# A nanobody against an alpha-D-phosphohexomutase C-terminal domain-containing protein

Target, from Gammaproteobacteria (possibly a single domain of the protein): MIPWLLVAGIMSSSGKPLSELVNDRMKLFPCSGEINRKLTDPRGALEVIREHYSADALCVDETDGLSFEFTDWRFNLRMSNTEPVIRLNVESRGDPALMTKQTDEILALLKDQ

Starting nanobody: QVQLVESGGGLVQAEGSLRLSCLVSGDVDDDSLLGWYRQAPGKQREFVARIRDVRGIHYADSVRGRFTISKDNSKKTLYLQMGSLQPEDTAVYYCRLIIENGYWGQGTQVTVSS

Modelled complex:
Amino acid sequence: MIPWLLVAGIMSSSGKPLSELVNDRMKLFPCSGEINRKLTDPRGALEVIREHYSADALCVDETDGLSFEFTDWRFNLRMSNTEPVIRLNVESRGDPALMTKQTDEILALLKDQ
Amino acid sequence: QVQLVESGGGLVQAEGSLRLSCLVSGDVDDDSLLGWYRQAPGKQREFVARIRDVRGIHYADSVRGRFTISKDNSKKTLYLQMGSLQPEDTAVYYCRLIIENGYWGQGTQVTVSS
Repeated sequence: MIPWLLVAGIMSSSGKPLSELVNDRMKLFPCSGEINRKLTDPRGALEVIREHYSADALCVDETDGLSFEFTDWRFNLRMSNTEPVIRLNVESRGDPALMTKQTDEILALLKDQ
Repeated sequence: QVQLVESGGGLVQAEGSLRLSCLVSGDVDDDSLLGWYRQAPGKQREFVARIRDVRGIHYADSVRGRFTISKDNSKKTLYLQMGSLQPEDTAVYYCRLIIENGYWGQGTQVTVSS
């Protein structure tokens, strides 16, 4: 979740178009984009992810699904209220390979449930 | 390419022990997430245990306390030490590299008799 007041302030102060600001941020914080998966048991899959990552997480926020933060990466995982769909976003600090590796592992764990 | 080859299955009496091995070959780093799964006749494949390192170990509730997963990165081998075996543990056991579209071994049969 991105606070819109922060985005608007950056756009006003920088003078850059939104597309250029997004590219600059992605160089610093590579991200997977929003990944959607249809699962047989989305609630069960979410519990597997919680159990798997809880011991290593530095911060956990469950306001909007599961938001887990680690030293060099983070993810948010949430369920659709209307479909058996899970939405995943993964981001790292300057490390696209880490972001990709963690994304692949999370997706594998989700698919098994 | 990655290949996974299980061994160590067999017939064992209830309350017995068995150690499964999985030789991992190909481009797999020491930080890879590996696991054991099993499939009993007429059932879906189910999770048994997974390991990244000695601090990143997880077990299914049905095997916690009886099974121990470990790996030896120098030998590229994943292990499952199975103790207090019951007939309900009878299944084909599979080794897996846990990534999306990941790799599975051929499986090794474990049969626990009463």

The site is a largely acidic, helical surface, including target E51, H52 and residues from K101 to D112, with R37 on a nearby strand. Numbering is sequential along each chain, not an antibody scheme. Substitutions are always in the binder, and target residues are marked as such.

All structures and outcomes here come from computation, and no affinity has been measured. Each design is built on and compared with the reference, the best design so far, initially the starting nanobody.

## CDR1 and CDR2 around target H52

Next to the reference, the L33N, R52K variant is predicted to bind far worse. In the reference, L33 in CDR1 rests against target H52, E105 and L109, and R52 in CDR2 forms a salt bridge with target E105, close to the like-charged target K101. The variant has no reliable pose. Asparagine makes a hydrophobic contact polar and lysine shortens the charge's reach; either could matter.

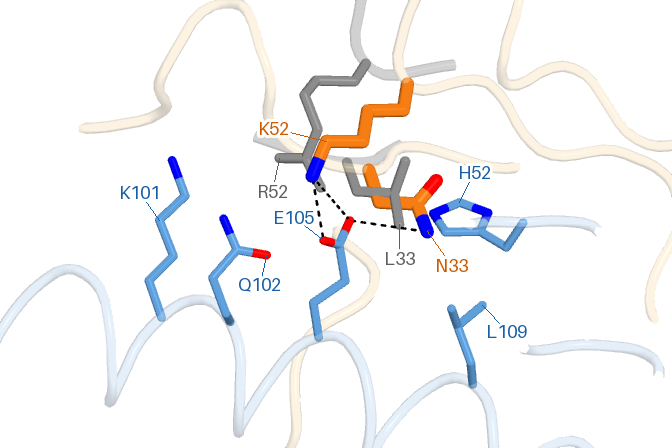
R52K and L33N beside target H52, K101, E105 and L109, with old side chains gray, new ones orange and target residues blue. The close-ups each come from a single predicted structure, whose polar contacts are dashed; the description keeps to bonds found in a majority of the models.

As a variant of the reference, L33I with H58N is a far weaker predicted binder and cannot be placed with confidence. H58 in CDR2 lies against target E51 and H52, and asparagine removes its ring. Isoleucine stays hydrophobic but branches nearer the backbone. Their effects cannot be separated here.

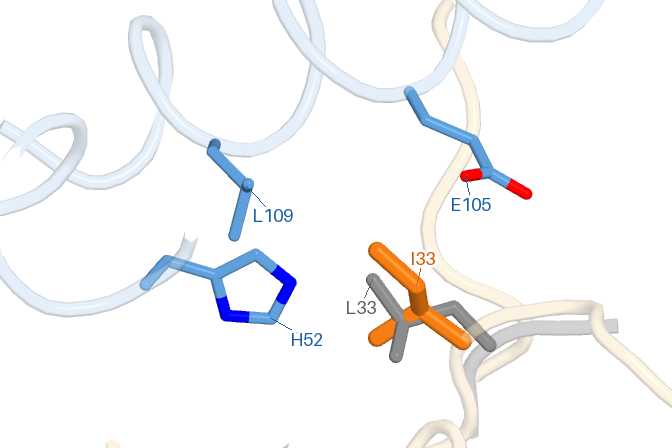
L33I with target H52, E105 and L109.

With L33V and R50G, predicted binding goes down sharply. R50 in CDR2 pairs with target E51, hydrogen-bonds to target H52 and leans on target L109. Glycine can replace none of this, and valine shortens the neighbouring hydrophobic contact. No dependable pose emerges.

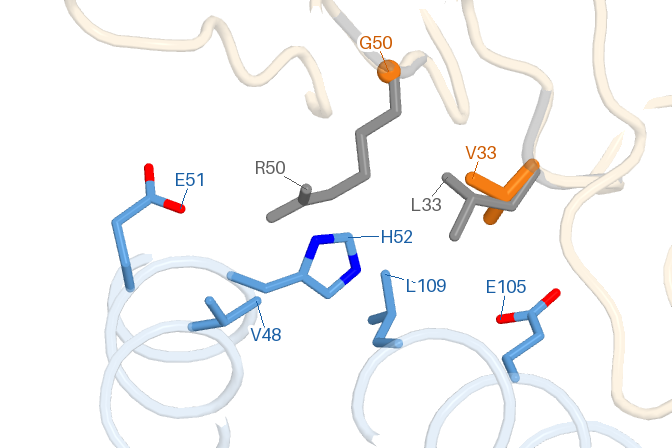
L33V and R50G, laid onto the reference pose, with target E51, H52, E105 and L109.

The change to R50Y and H58L makes the modelled hold on the target far looser, leaving the pose uncertain. Both positions face target E51 and H52. Tyrosine offers bulk without arginine's charge, and leucine lacks histidine's flat, polar ring.

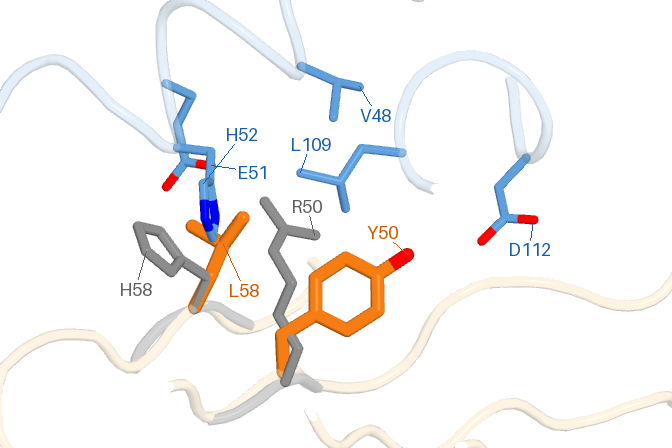
R50Y and H58L, overlaid on the reference pose, near target E51, H52 and L109.

The D29E, R52L variant is expected to bind far worse than the reference and finds no convincing pose. D29 in CDR1 forms a salt bridge with target K101, which glutamate could in principle keep. Leucine cannot pair with target E105, making it the likelier cause, though it is not tested alone.

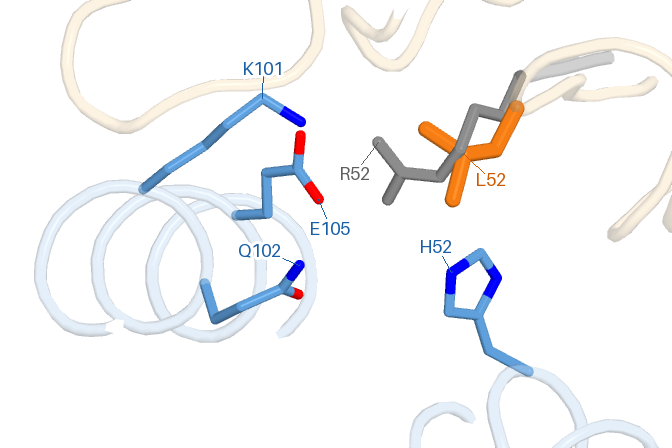
R52L beside target H52, K101 and E105.

## CDR3 and its partners along the target helix

H58Y with E100H gives a far weaker predicted binder, with no trustworthy placement. E100 in CDR3 forms a salt bridge with target R37, touches target L107 and makes a main-chain hydrogen bond with target D104, despite their like charges. Histidine gives up the negative charge facing target R37, while tyrosine enlarges the ring at 58.

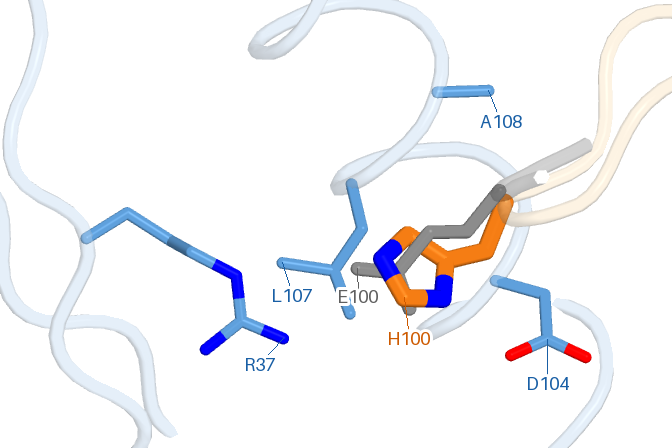
E100H with target R37, D104, L107 and A108.

For R50K with I99T, computed binding drops steeply and the pose is unresolved. Lysine keeps the charge at 50 but lacks the flat guanidinium group, which may be needed to engage several neighbours at once. Threonine also alters the CDR3 contact between I99 and target D104, so lysine's share is uncertain.

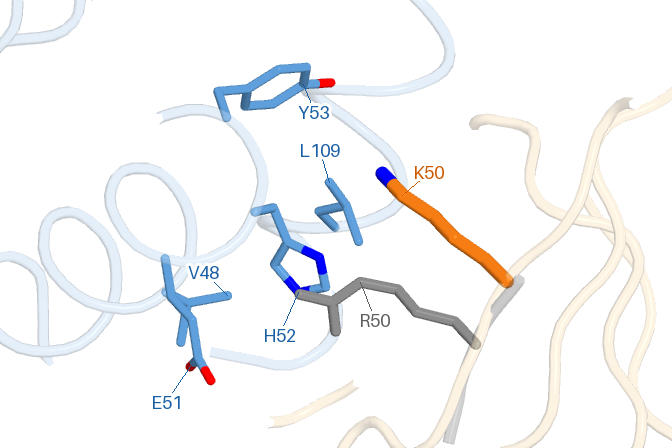
R50K among target V48, E51, H52 and L109.

Substituting R96N and I99V leaves the predicted hold far looser. R96 in CDR3 forms a salt bridge with target D112, which neutral asparagine cannot do, and valine trims the side chain next to target D104. The lost charge is a plausible cause, but there is no firm pose to check.

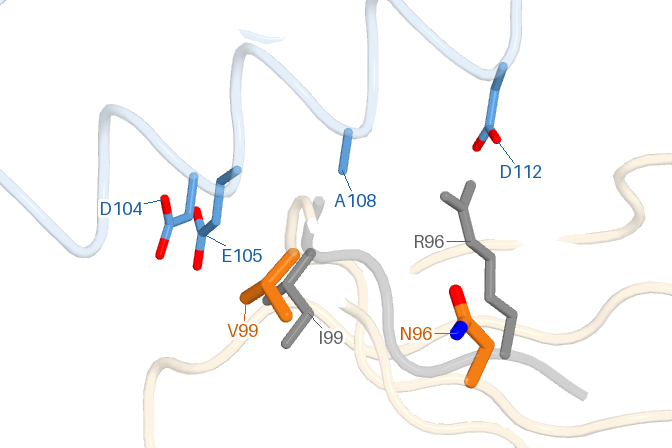
I99V and R96N near target D104, A108 and D112.

Next to the reference, R52P with E100Q is modelled to bind far worse, without a settled pose. Together they remove the charges that pair with target E105 and R37. Glutamine preserves glutamate's shape, whereas proline may also distort CDR2.

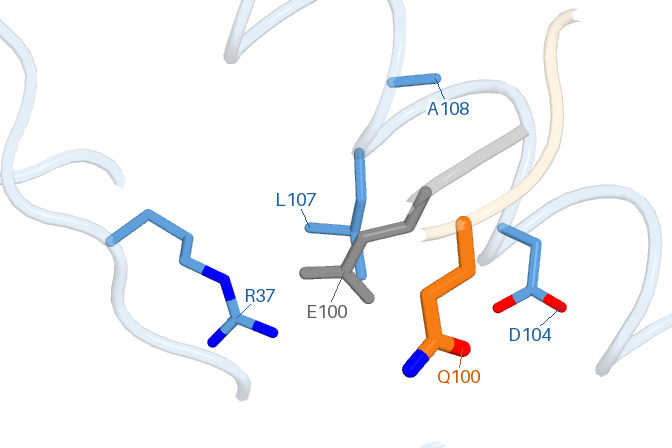
E100Q, laid onto the reference pose, with target R37, D104 and L107.

## The charged surface at target K101, D104 and D56

As a variant of the reference, D31F with R52D is a far weaker predicted binder. D31 in CDR1 holds target K101 by a salt bridge and a backbone hydrogen bond. Phenylalanine removes that charge, and aspartate at 52 would face the like-charged target E105. The binder's position is undetermined.

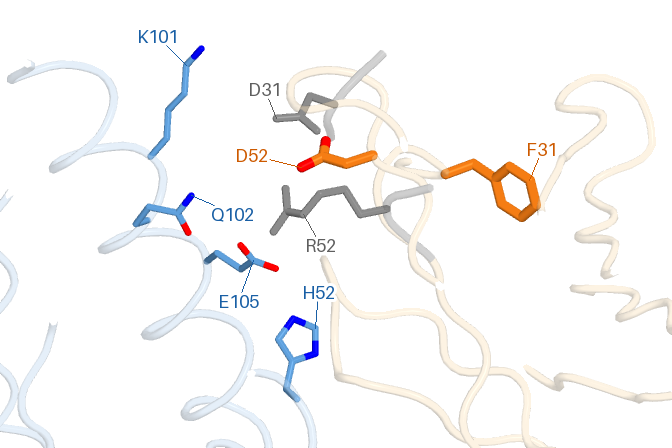
R52D and D31F near target H52, K101 and E105.

With G56R and I99S, predicted binding goes up, and both are carried into a new reference. G56 in CDR2 has no stable contact, whereas R56 lies against target D56 and forms a salt bridge with it. S99 only grazes target D104 and A108, where isoleucine pressed on the former. Binder E100 rearranges its hydrogen bond to target D104 and gains a backbone hydrogen bond with target K111. The new charge pair is an appealing explanation, but a small polar residue may also suit the acidic surface at 99.

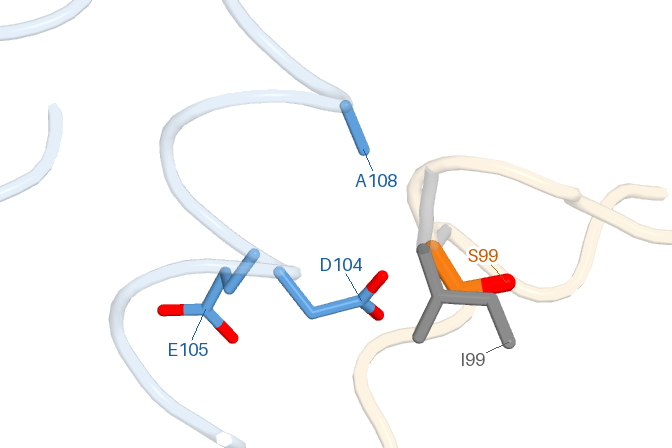
I99S beside target D104, E105 and A108.

The change to D31N and L33I makes the computed hold looser. N31 loses the salt bridge to target K101 and just brushes target D56. I33 keeps leucine's contacts with target H52 and E105 and adds target L109. Binder R50 and R56 also shift, with R50 gaining a salt bridge to target D112. The lost charge at 31 may outweigh these gains.

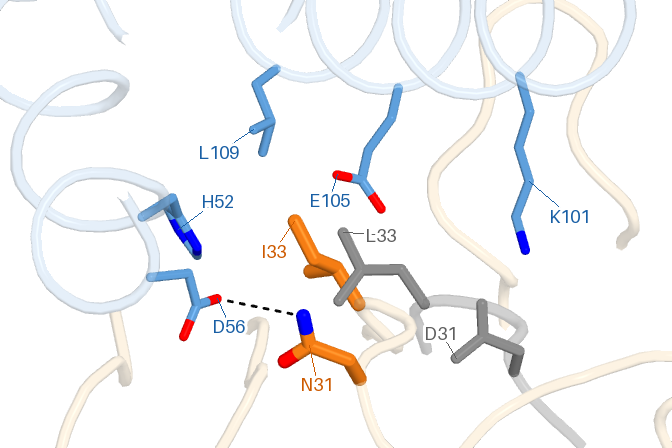
L33I and D31N with target H52, D56, K101, E105 and L109.

## Target E51 and H52 and the CDR1 edge

The D31R, R50Y variant is predicted to bind far worse than the reference, and its pose is unreliable. Arginine at 31 would meet the positive charge of target K101, while tyrosine again removes the salt bridge from 50 to target E51.

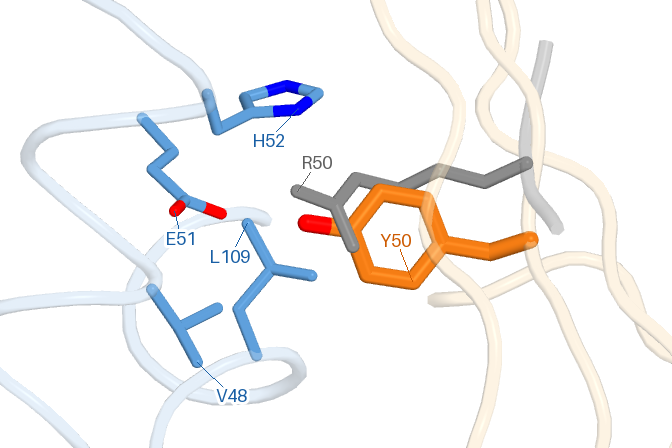
R50Y with target V48, E51, H52 and L109.

H58Y with I98V gives a stronger predicted binder, which becomes the reference. Y58 keeps the contacts that histidine has by now: it lies against target E51 and H52 and hydrogen-bonds to the latter's backbone. V98 in CDR3, like isoleucine, touches target L109. Elsewhere, binder L33 gains contact with target L109, R50 pairs with target D112 and R56 reaches target A55, while E100 loses its bond to target K111. A subtly better fit is possible, but neither substitution can take the credit alone. Since tyrosine is tolerated here, E100H looks the likelier problem in their earlier pairing.

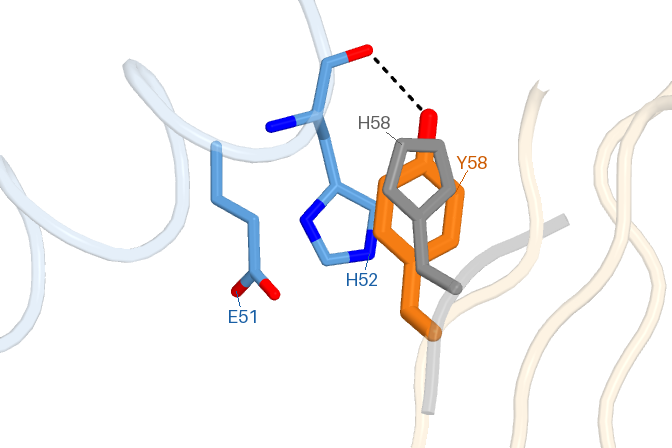
H58Y against target E51 and H52.

For D29S with Y58V, expected binding falls a long way. S29 loses the salt bridge to target K101 and makes no lasting contact. V58 still touches target E51 but loses both the contact and the backbone hydrogen bond with target H52. Binder R52 takes over from R50 in hydrogen-bonding to that histidine, and R56 leaves target A55. Valine may be too small to cover this patch.

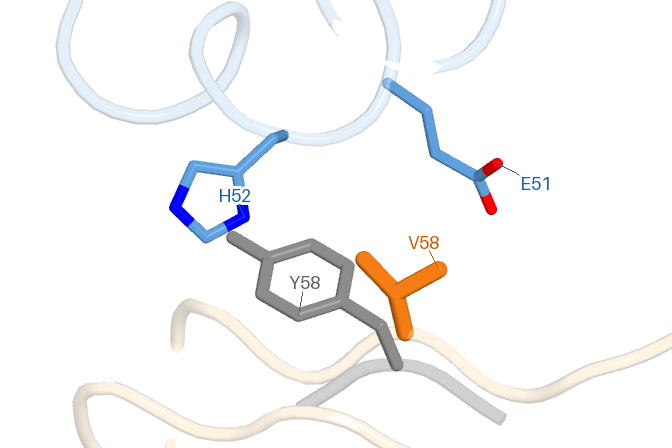
Y58V beside target E51 and H52.

Substituting Y58W and V98I leaves the predicted hold about as tight as before, and the reference stays. W58 covers target E51 and H52 and hydrogen-bonds to both backbones. I98 only skims target A108 and L109. Binder L33 loses target L109, and R50 and R55 lose their salt bridges to target D112 and D56, respectively. A larger ring seems acceptable, though gains and losses may cancel.

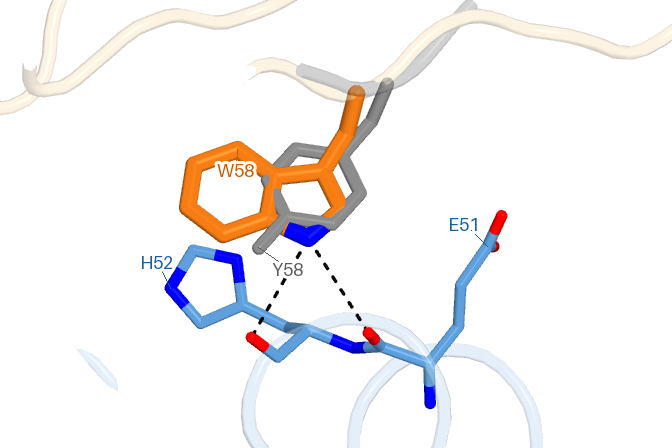
Y58W with target E51 and H52.

Next to the reference, D31Q with R50L is computed to bind far worse and has no well-defined pose. D31 by now makes only a marginal contact with target K101. R50 hydrogen-bonds to target H52, rests on target L109 and pairs with target D112. Leucine could supply only the hydrophobic part, so it is the more likely cause.

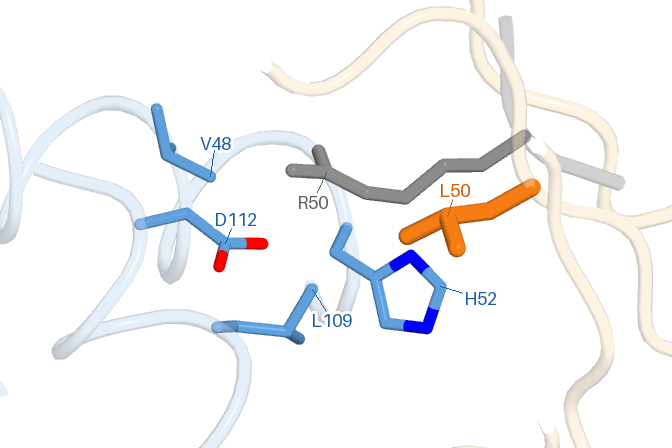
R50L among target V48, H52, L109 and D112.

As a variant of the reference, D29S with S32Q is predicted to bind about equally well and is not carried forward. S29 trades the salt bridge to target K101 for a faint contact, while Q32 in CDR1 lies against that lysine, which S32 scarcely reaches. Either glutamine compensates or the bridge matters little; the latter would implicate Y58V in the earlier large drop.

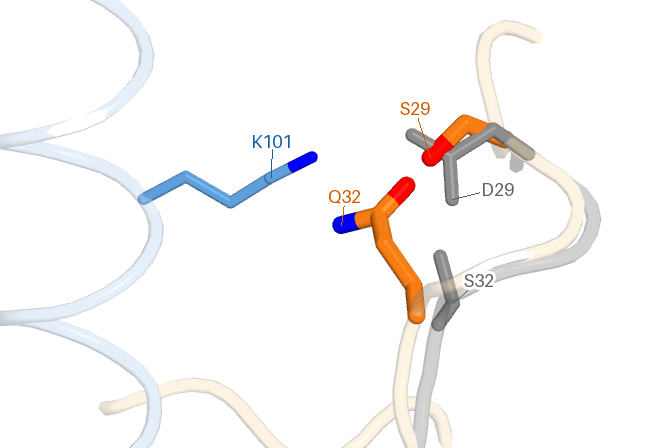
D29S and S32Q beside target K101.

## What the target wants from a binder

The best design carries G56R, H58Y, I98V and I99S. Its predicted binding is far better than the starting nanobody's, and its modelled interface is moderately confident.

Final sequence: QVQLVESGGGLVQAEGSLRLSCLVSGDVDDDSLLGWYRQAPGKQREFVARIRDVRRIYYADSVRGRFTISKDNSKKTLYLQMGSLQPEDTAVYYCRLVSENGYWGQGTQVTVSS

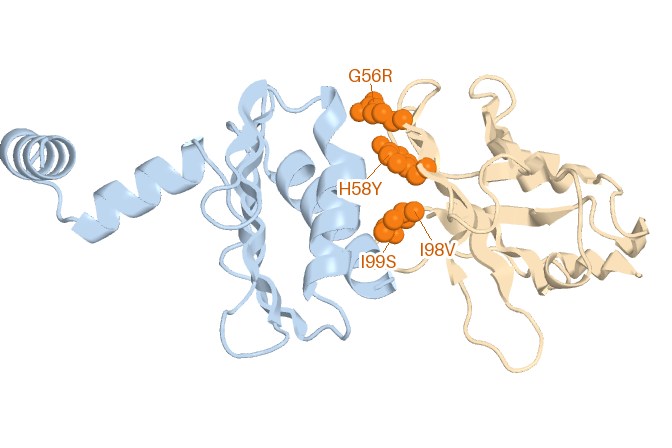
The final complex, with the target pale blue, the binder pale orange and side chains that differ from the start as orange spheres.

Every design changes a pair of residues, so preferences at single positions are inferred. The predictions favor arginines facing the target's acids: R50 and R96 at target D112, R52 at target E105, and R55 and R56 at target D56. Binder E100 supplies the opposite charge for target R37, and framework Y37, never varied, hydrogen-bonds to target D112.

They also favor hydrophobic L33 and V98 against target L109, and an aromatic ring at 58, tyrosine or possibly tryptophan, over target E51 and H52. Serine is accepted at 99. Near target K101, aspartates at 29 and 31 are the safer choice, although S29 is tolerated alongside Q32.

The main things to avoid are replacing R50 or R52, even with lysine, removing the charge at 96 or 100, and putting a non-aromatic residue at 58. Every design with one of these changes is predicted to bind far worse.